# Editing a nanobody against an Asanoa DUF835 protein

The starting design is a 124-residue nanobody that sits against helices of a DUF835 domain-containing protein from Asanoa. All structures and binding outcomes here are computed predictions, not measurements.

Target: MMSLLVHAYVRGPAGEMLFLDGPAGSDLAGPTTARTGIYGAPCVVALGARMLPMLATQDVYAETAAELDALDADCVLLLDNLGYVSASVGRDPDFLTQRLTNIADAINRARSAGGSVVIW

Starting design: EVQLVESGGGLVQPGGSLRLSCAASGFTFKDHAMSWVRQAPGKGLEWIGRIYANGYKLYNPSLKSLVTISRDNSKNTLYLQMNSLRAEDTATYYCAKYGYGGPGYGGIGYLGYWGQGTTVTVSS

This is the structural model for those sequences.
Amino acid sequence: MMSLLVHAYVRGPAGEMLFLDGPAGSDLAGPTTARTGIYGAPCVVALGARMLPMLATQDVYAETAAELDALDADCVLLLDNLGYVSASVGRDPDFLTQRLTNIADAINRARSAGGSVVIW
Amino acid sequence: EVQLVESGGGLVQPGGSLRLSCAASGFTFKDHAMSWVRQAPGKGLEWIGRIYANGYKLYNPSLKSLVTISRDNSKNTLYLQMNSLRAEDTATYYCAKYGYGGPGYGGIGYLGYWGQGTTVTVSS
């Protein structure tokens, strides 16, 4: 079983993804089942999240400032509704906080480097 | 309904410190992330940082060593502590609440509700 990972990256001269360093464990976004069981869950869609629910059917790339803003806004939205999300998806709020802040921190690293974020 | 009122701005000498406050009403303050943003005269908006409901903080890396964000949920108040102030820190400082109705700034989320700002002038 594979885990979802979040990486901040820049592109090298050949267009290759060059991952930016983060703290140990900062690349964890949840188990593969989180695609449908957390990020694509009905409660998350009903809250109005825009980019995180796409994980149910595809990898998510945030490569423009607008995409980074939208992905970040999803993280804040879920954290501002943490009790509701936790109860709805059956996951510990500390677990959700750790995974959502990993994504938000990756976005912050990407912005600092003029880079992008992928969740895969 | 959402109202945010900043205070604590004024004239301060270089090297000085200042604590700004933001009084919040019209929503359940303790449940929401809050941000500080500033705008120097003639410049664009610069996101300073955010504090989540649980107290976790995320800062603009270029300002991280100069500022501290805190909150007092019992008083519905957000704070910005600024130290070692320089002339380039002269700006209008705004507190903001996240919402999908506002523009994105500095690439960090959507700030849908804003105060009117408080002006900080760093000058001899």
């Amino acid at each position: 079983m594979m885990s979802l990972l979040v990486h901040a990256y820049v592109r090298g001269p050949a267009g290759e993804m060059l991952f930016l360093d983060g703290p140990a464990g900062s690349d964890l976004a949840g188990p593969t089942t989180a695609r449908t069981g957390i990020y694509g869950a009905p409660c998350v869609v009903a809250l109005g999240a825009r980019m995180l629910p796409m994980l149910a059917t595809q990898d998510v790339y945030a490569e423009t400032a607008a995409e980074l803003d939208a992905l970040d806004a999803d993280c804040v939205l879920l954290l501002d509704n943490l009790g509701y999300v936790s109860a709805s998806v059956g996951r510990d709020p500390d677990f959700l906080t750790q995974r959502l802040t990993n994504i938000a921190d990756a976005i912050n690293r990407a912005r600092s480097a003029g880079g992008s974020v992928v969740i895969w | 309904e959402v109202q945010l009122v900043e205070s604590g701005g004024g004239l301060v000498q270089p090297g000085g410190s200042l604590r700004l406050s933001c009084a919040a009403s019209g929503f359940t303050f303790k449940d929401h992330a809050m941000s500080w943003v500033r705008q120097a005269p003639g410049k664009g908006l610069e996101w300073i940082g955010r504090i989540y409901a649980n107290g976790y903080k995320l800062y603009n890396p270029s300002l991280k060593s100069l500022v501290t964000i805190s909150r007092d949920n019992s008083k519905n108040t957000l704070y910005l502590q600024m130290n070692s102030l320089r002339a380039e820190d002269t700006a209008t400082y705004y507190c903001a609440k996240y919402g999908y109705g506002g523009p994105g700034y500095g690439g960090i989320g959507y700030l849908g509700y804003w105060g009117q700002g408080t002006t900080v002038t760093v000058s001899s």

Numbering is sequential along each chain, not by an antibody scheme. In the binder's CDR1, H32 and A33 meet target D80. In CDR2, R50 forms a salt bridge with target D72, Y52 rests on target L79, Y56 on target T101 and D105, and L58 and Y59 meet target N108. In CDR3, Y98 and Y100 cover target A73, V76 and L77, while G107 and Y110 lie by target D69.

Each trial edits the current lead, initially this design, and only improvements are carried forward.

## Trial 1: G107Y

What does G107Y do to the binder's predicted affinity?

Prediction: It lowers it. The glycine's backbone hydrogen bonds to target D69 and R111 disappear. Tyrosine instead packs against target D72, N108 and R111 and hydrogen-bonds to N108. Binder Y98 gains target A73, but binder Y100 loses target L77, and binder Y110 stops packing against the target's R50. In this loop, the new contacts apparently fail to repay the losses.

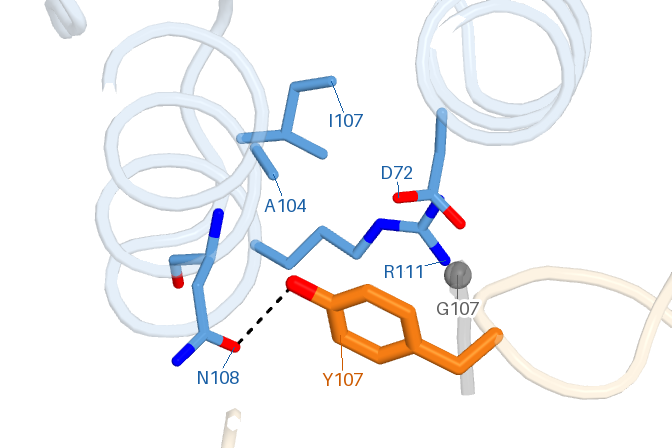
G107Y near target D72, N108 and R111, with the old binder laid onto the new pose, the old side chain gray, the new one orange and target residues blue. Only one of the repeated predictions is pictured each time, with dashes for its possible hydrogen bonds; a bond that most other predictions lack is treated as absent in the text.

## Trial 2: A33R+Y56L+L58N

Is modelled binding preserved in the A33R+Y56L+L58N variant?

Prediction: No, it falls sharply, and the binder has no reliable placement. In the current lead, A33 hydrogen-bonds through its backbone to target D80, Y56 covers target T101 and hydrogen-bonds to D105, and L58 leans on target N108. Crowding or lost packing could be responsible, but the edits cannot be separated.

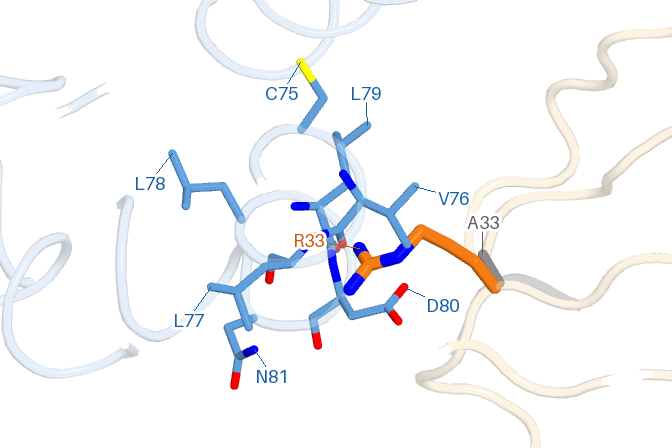
A33R laid onto the earlier pose, near target V76, L77 and D80.

## Trial 3: G107K

Is the interaction likely to be reinforced by G107K?

Prediction: No, it is likely much weaker, and no dependable pose emerges. Glycine's backbone bonds to target D69 and R111. Lysine might suit the aspartate, but it also brings bulk and positive charge near the arginine, a possible source of repulsion.

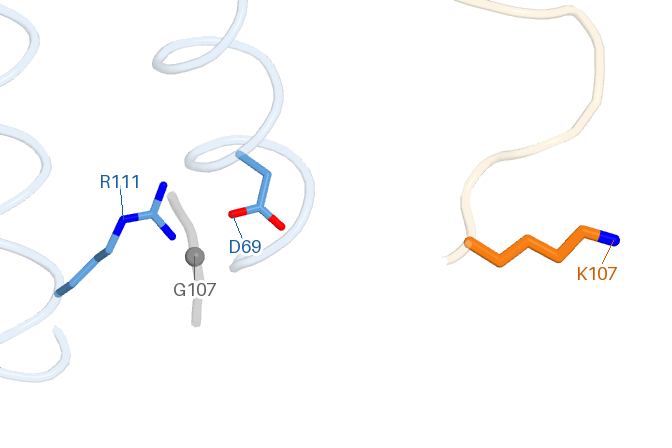
G107K laid onto the earlier pose, beside target D69 and R111.

## Trial 4: A33K

What does A33K do to the computed affinity?

Prediction: It lowers it greatly, leaving the binder's position uncertain. Alanine sits close enough for its backbone to bond to target D80. A long lysine probably lacks room there, however attractive the nearby negative charge.

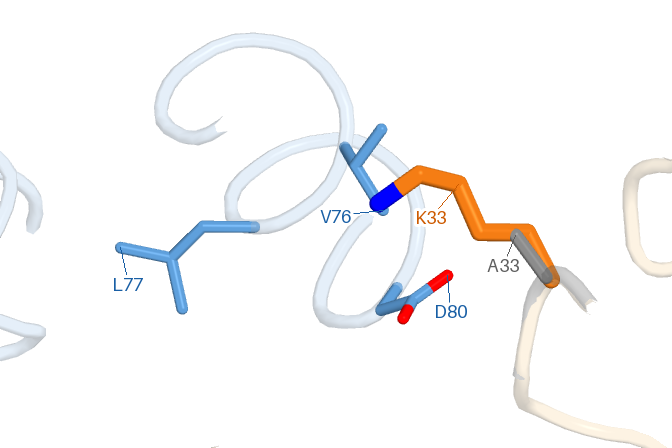
A33K laid onto the earlier pose, beside target V76, L77 and D80.

## Trial 5: Y98L

Does the Y98L variant preserve predicted binding?

Prediction: No, it is greatly reduced, with no convincing docking arrangement. The tyrosine lies against target V76. Leucine is also hydrophobic, so the ring's reach or shape may matter, either against the target or in supporting CDR3.

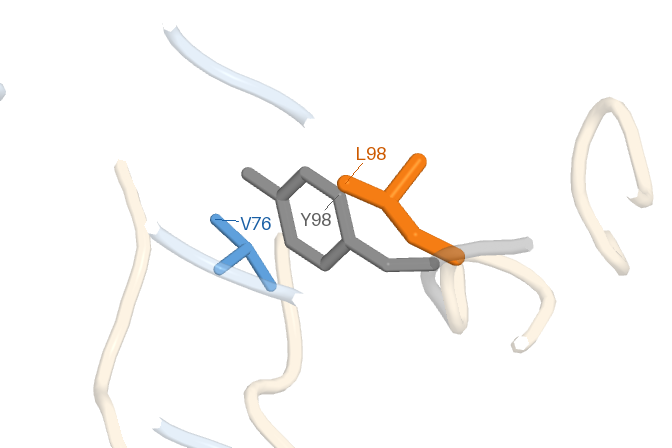
Y98L laid onto the earlier pose, next to target V76.

## Trial 6: Y52F

Is Y52F expected to reinforce the interaction?

Prediction: No, it is expected to undermine it severely, and the pose becomes unreliable. Binder Y52 rests on target L79, and phenylalanine keeps the ring while removing only the hydroxyl. That group seems important, though the contacts do not show why.

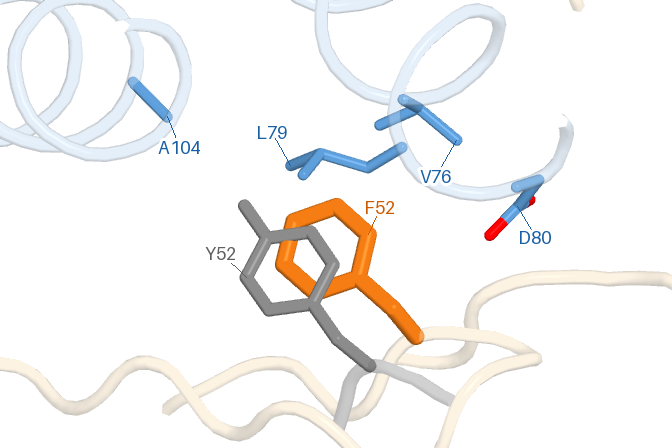
Y52F among target V76, L79, D80 and A104.

## Trial 7: Y105R

How does Y105R change the modelled affinity?

Prediction: It drops steeply, and the binder cannot be placed with confidence. This CDR3 tyrosine only grazes target D69, too little contact to explain the loss. Its ring may help shape the loop.

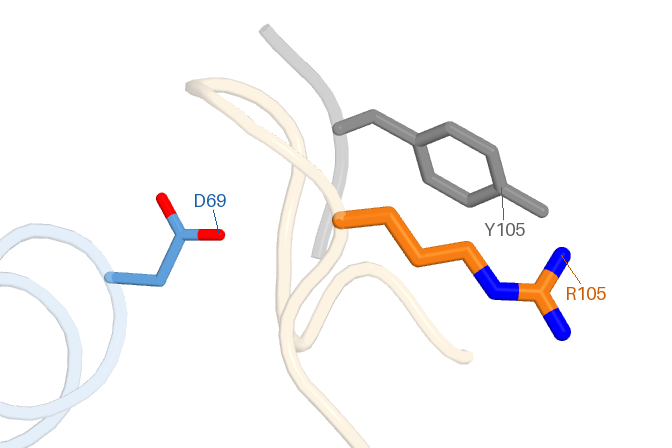
Y105R beside target D69.

## Trial 8: H32K+G107Y+Y110G

Is predicted binding preserved in the H32K+G107Y+Y110G variant?

Prediction: It is preserved and improved, and this variant becomes the current lead. The pose shifts. Binder K32 keeps histidine's packing against the acidic target D80 and adds a hydrogen bond to its backbone. Binder Y107 trades glycine's backbone bonds for packing on target N108 and R111 and hydrogen bonds to N108's side chain and backbone.

Y110G gives up contacts with target R50, D69, A70 and A73. Binder Y98 again gains target A73, while Y100 loses target L77. Since G107Y alone fares worse, context matters. Removing the ring at 110 may let the new one settle, but no edit can take sole credit.

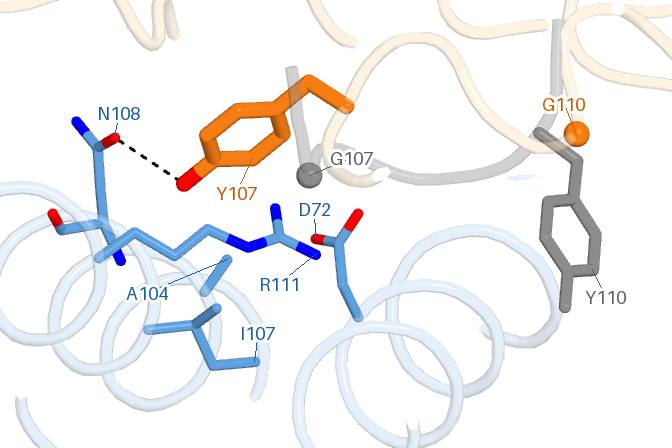
G107Y+Y110G with target D72, N108 and R111, the old binder laid onto the new pose.

## Trial 9: G109A

Is G109A likely to strengthen the interaction?

Prediction: No, it likely weakens it. The glycine has no lasting target contact, and alanine merely brushes target D69. Meanwhile, binder Y52 and L58 lose the current lead's packing on target T101 and D105, respectively. The added methyl may alter CDR3 enough to tilt CDR2 away.

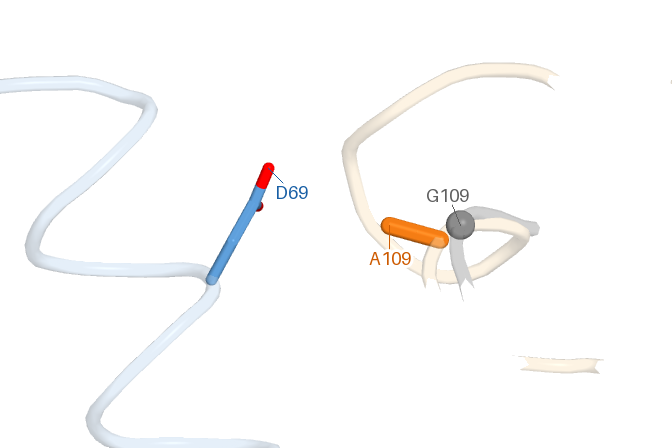
G109A near target D69.

## Trial 10: G104Y+G106T+Y107R

What does G104Y+G106T+Y107R do to predicted affinity?

Prediction: It lowers it drastically, and no trustworthy pose remains. In the current lead, G104 makes no stable target contact, the G106 backbone bonds to target D69, and Y107 engages target N108 and R111. Replacing glycines may strain the loop, and arginine may repel target R111, but neither effect is isolated.

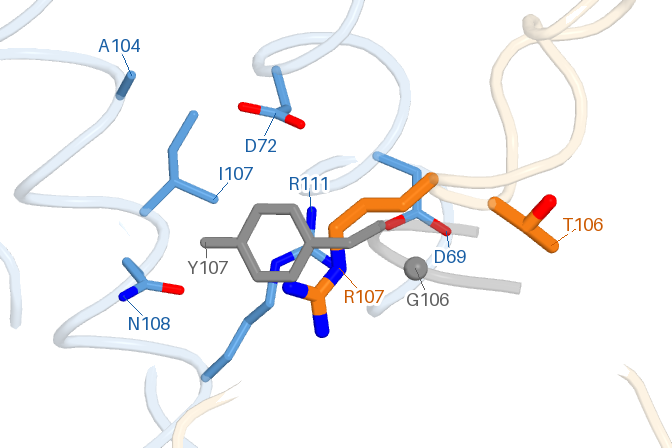
G106T+Y107R near target D69, N108 and R111.

## Trial 11: K30S

Is computed binding preserved with K30S?

Prediction: Yes, it is essentially unchanged, and the current lead keeps K30. Neither lysine nor serine touches the target consistently from this CDR1 position, which probably explains the tolerance.

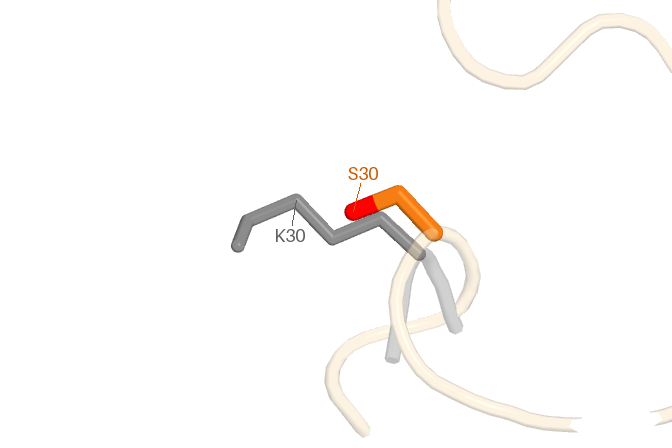
K30S, with no target residue close enough to draw.

## Trial 12: D31E+R50N+Y59R

Is the interaction likely to be reinforced by D31E+R50N+Y59R?

Prediction: No, it is likely far weaker, with the bound arrangement in doubt. Before the edits, binder D31 skims target L79 and D80, binder R50 pairs with target D72 and rests on V76, and binder Y59's backbone bonds to target N108. Neutral asparagine cannot keep the salt bridge, a plausible cost, although the other edits may contribute.

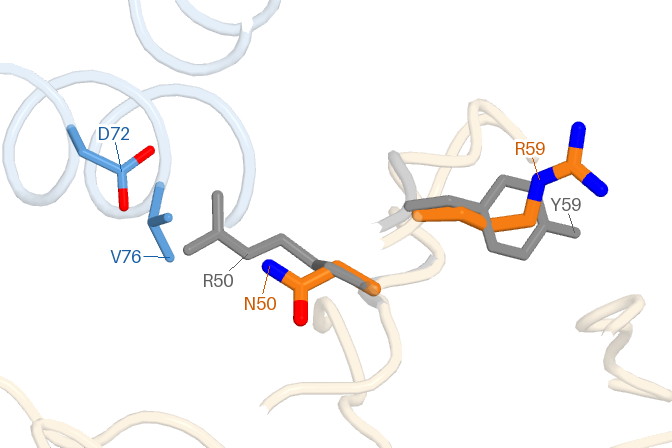
R50N+Y59R laid onto the earlier pose, with target D72 and V76.

## Trial 13: Y107F

What does Y107F do to the modelled affinity?

Prediction: It lowers it. The ring still meets target N108 and R111 and adds D72, but the hydrogen bonds to N108 go with the hydroxyl. Binder G106 also loses its backbone bond to target D69. Binder Y100 gains packing on target V76 and L77 and a hydrogen bond to D80, apparently too little to compensate.

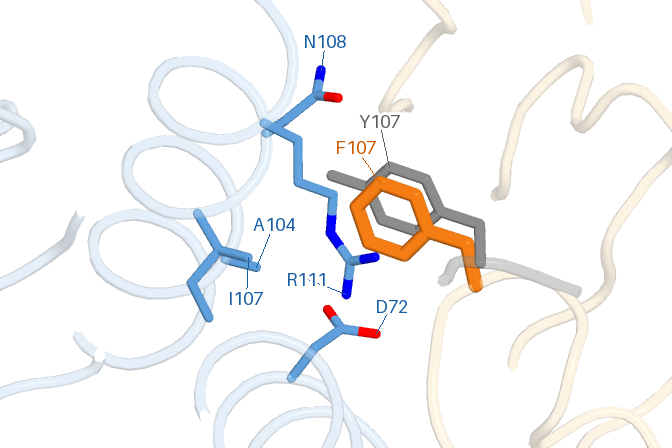
Y107F beside target D72, N108 and R111.

## Trial 14: A33K

Is predicted binding preserved when A33K is made in the current lead?

Prediction: No, it is heavily reduced, and no reliable pose is found. Alanine's backbone still bonds to target D80 in the current lead. The same result in both backgrounds supports the inference that space here is tight.

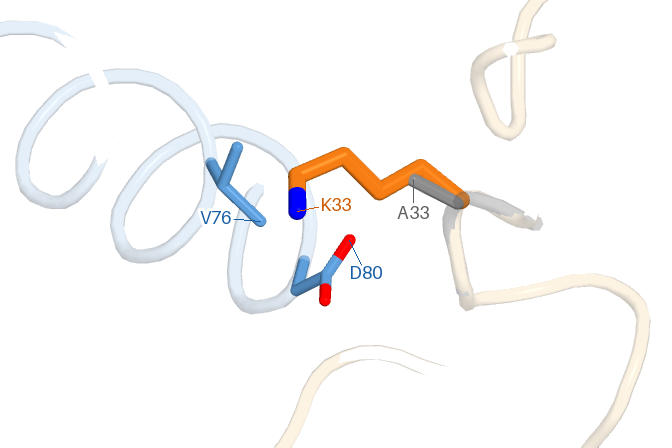
A33K laid onto the earlier pose, near target V76 and D80.

## Trial 15: L58V

Is L58V expected to strengthen the interaction?

Prediction: No, it is expected to weaken it greatly, leaving the pose unresolved. Leucine spans target D105 and N108. Valine is shorter and branches nearer the backbone, so it may fail to reach that helix.

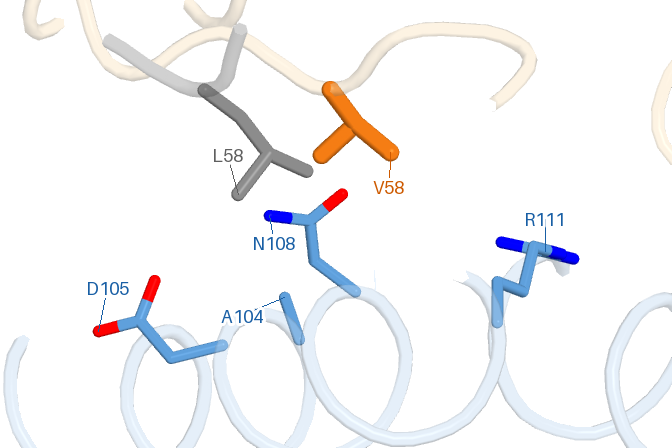
L58V facing target A104, D105 and N108.

## Trial 16: K57T

How does K57T affect the computed affinity?

Prediction: It raises it, and the edit joins the current lead. Neither residue holds a target contact, and binder Y107 even loses its bond to the backbone of target N108, so the contacts do not explain the gain. Threonine favors extended strands and may steady the segment carrying binder Y56 and L58.

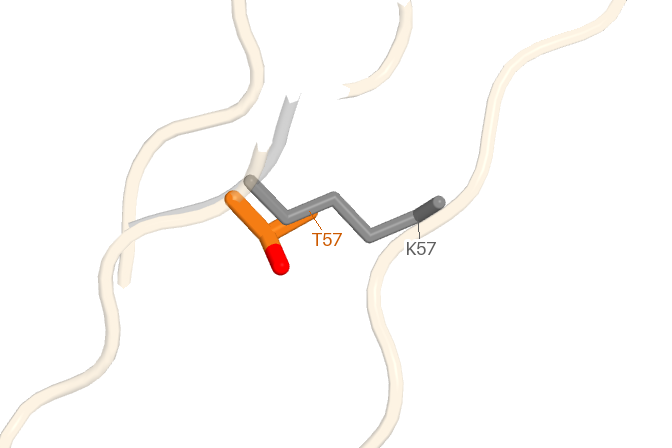
K57T, with no target residue near enough to show.

## Trial 17: N54V

Is modelled binding preserved in the N54V variant?

Prediction: It is preserved and improved, so the edit is kept. Asparagine packs against target T97, whereas valine lightly touches both L82 and T97. Binder Y107 regains its bond to the backbone of target N108. A small nonpolar group may suit the neighborhood of target L82, though such light contact is thin evidence.

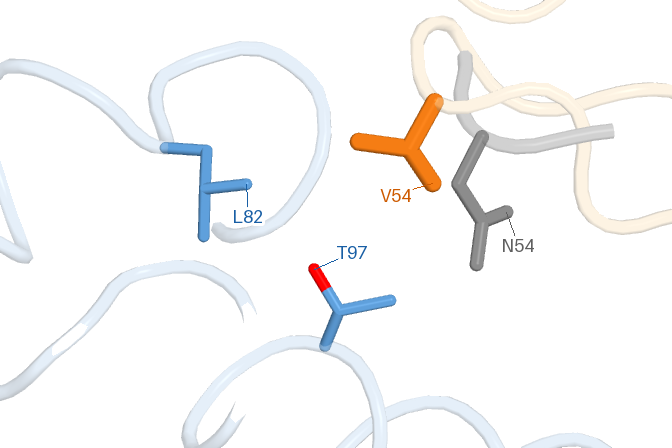
N54V beside target L82 and T97.

## The final design

The best design carries H32K+N54V+K57T+G107Y+Y110G. It is predicted to bind far better than the starting design, with a confidently modelled interface.

Final design: EVQLVESGGGLVQPGGSLRLSCAASGFTFKDKAMSWVRQAPGKGLEWIGRIYAVGYTLYNPSLKSLVTISRDNSKNTLYLQMNSLRAEDTATYYCAKYGYGGPGYGYIGGLGYWGQGTTVTVSS

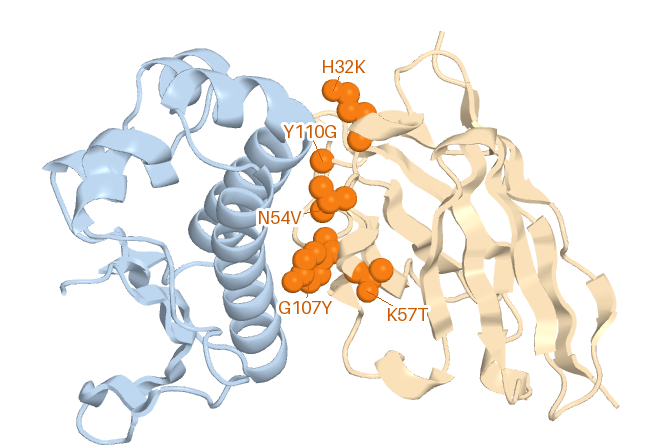
The final complex, with the target pale blue, the binder pale orange and side chains that differ from the start as orange spheres.

## What this target wants from a binder

Along the target helix from D69 to D80, the predictions favor a binder with arginine at 50 to pair with target D72, and tyrosines at 52, 98 and 100 to cover the nonpolar target residues A73, V76, L77 and L79. Small binder residues, A33 and G106, offer backbone hydrogen bonds to target D80 and D69.

Along the target helix from T97 to R111, they favor binder Y56 on target T101 and D105, a full-length leucine at binder 58, and a backbone bond from binder Y59 to target N108. Binder Y107 supplies both ring and hydroxyl to N108, and is favored together with K32 and G110 rather than alone. Valine at binder 54 and threonine at 57 help despite little or no direct contact.

The predictions argue against long, positive side chains at binder 33, 105 and 107, removing the hydroxyl at 52 or 107, shortening 58 or 98, and adding even a methyl at 109. On this surface, a nearby aspartate is not reason enough to add a positive charge.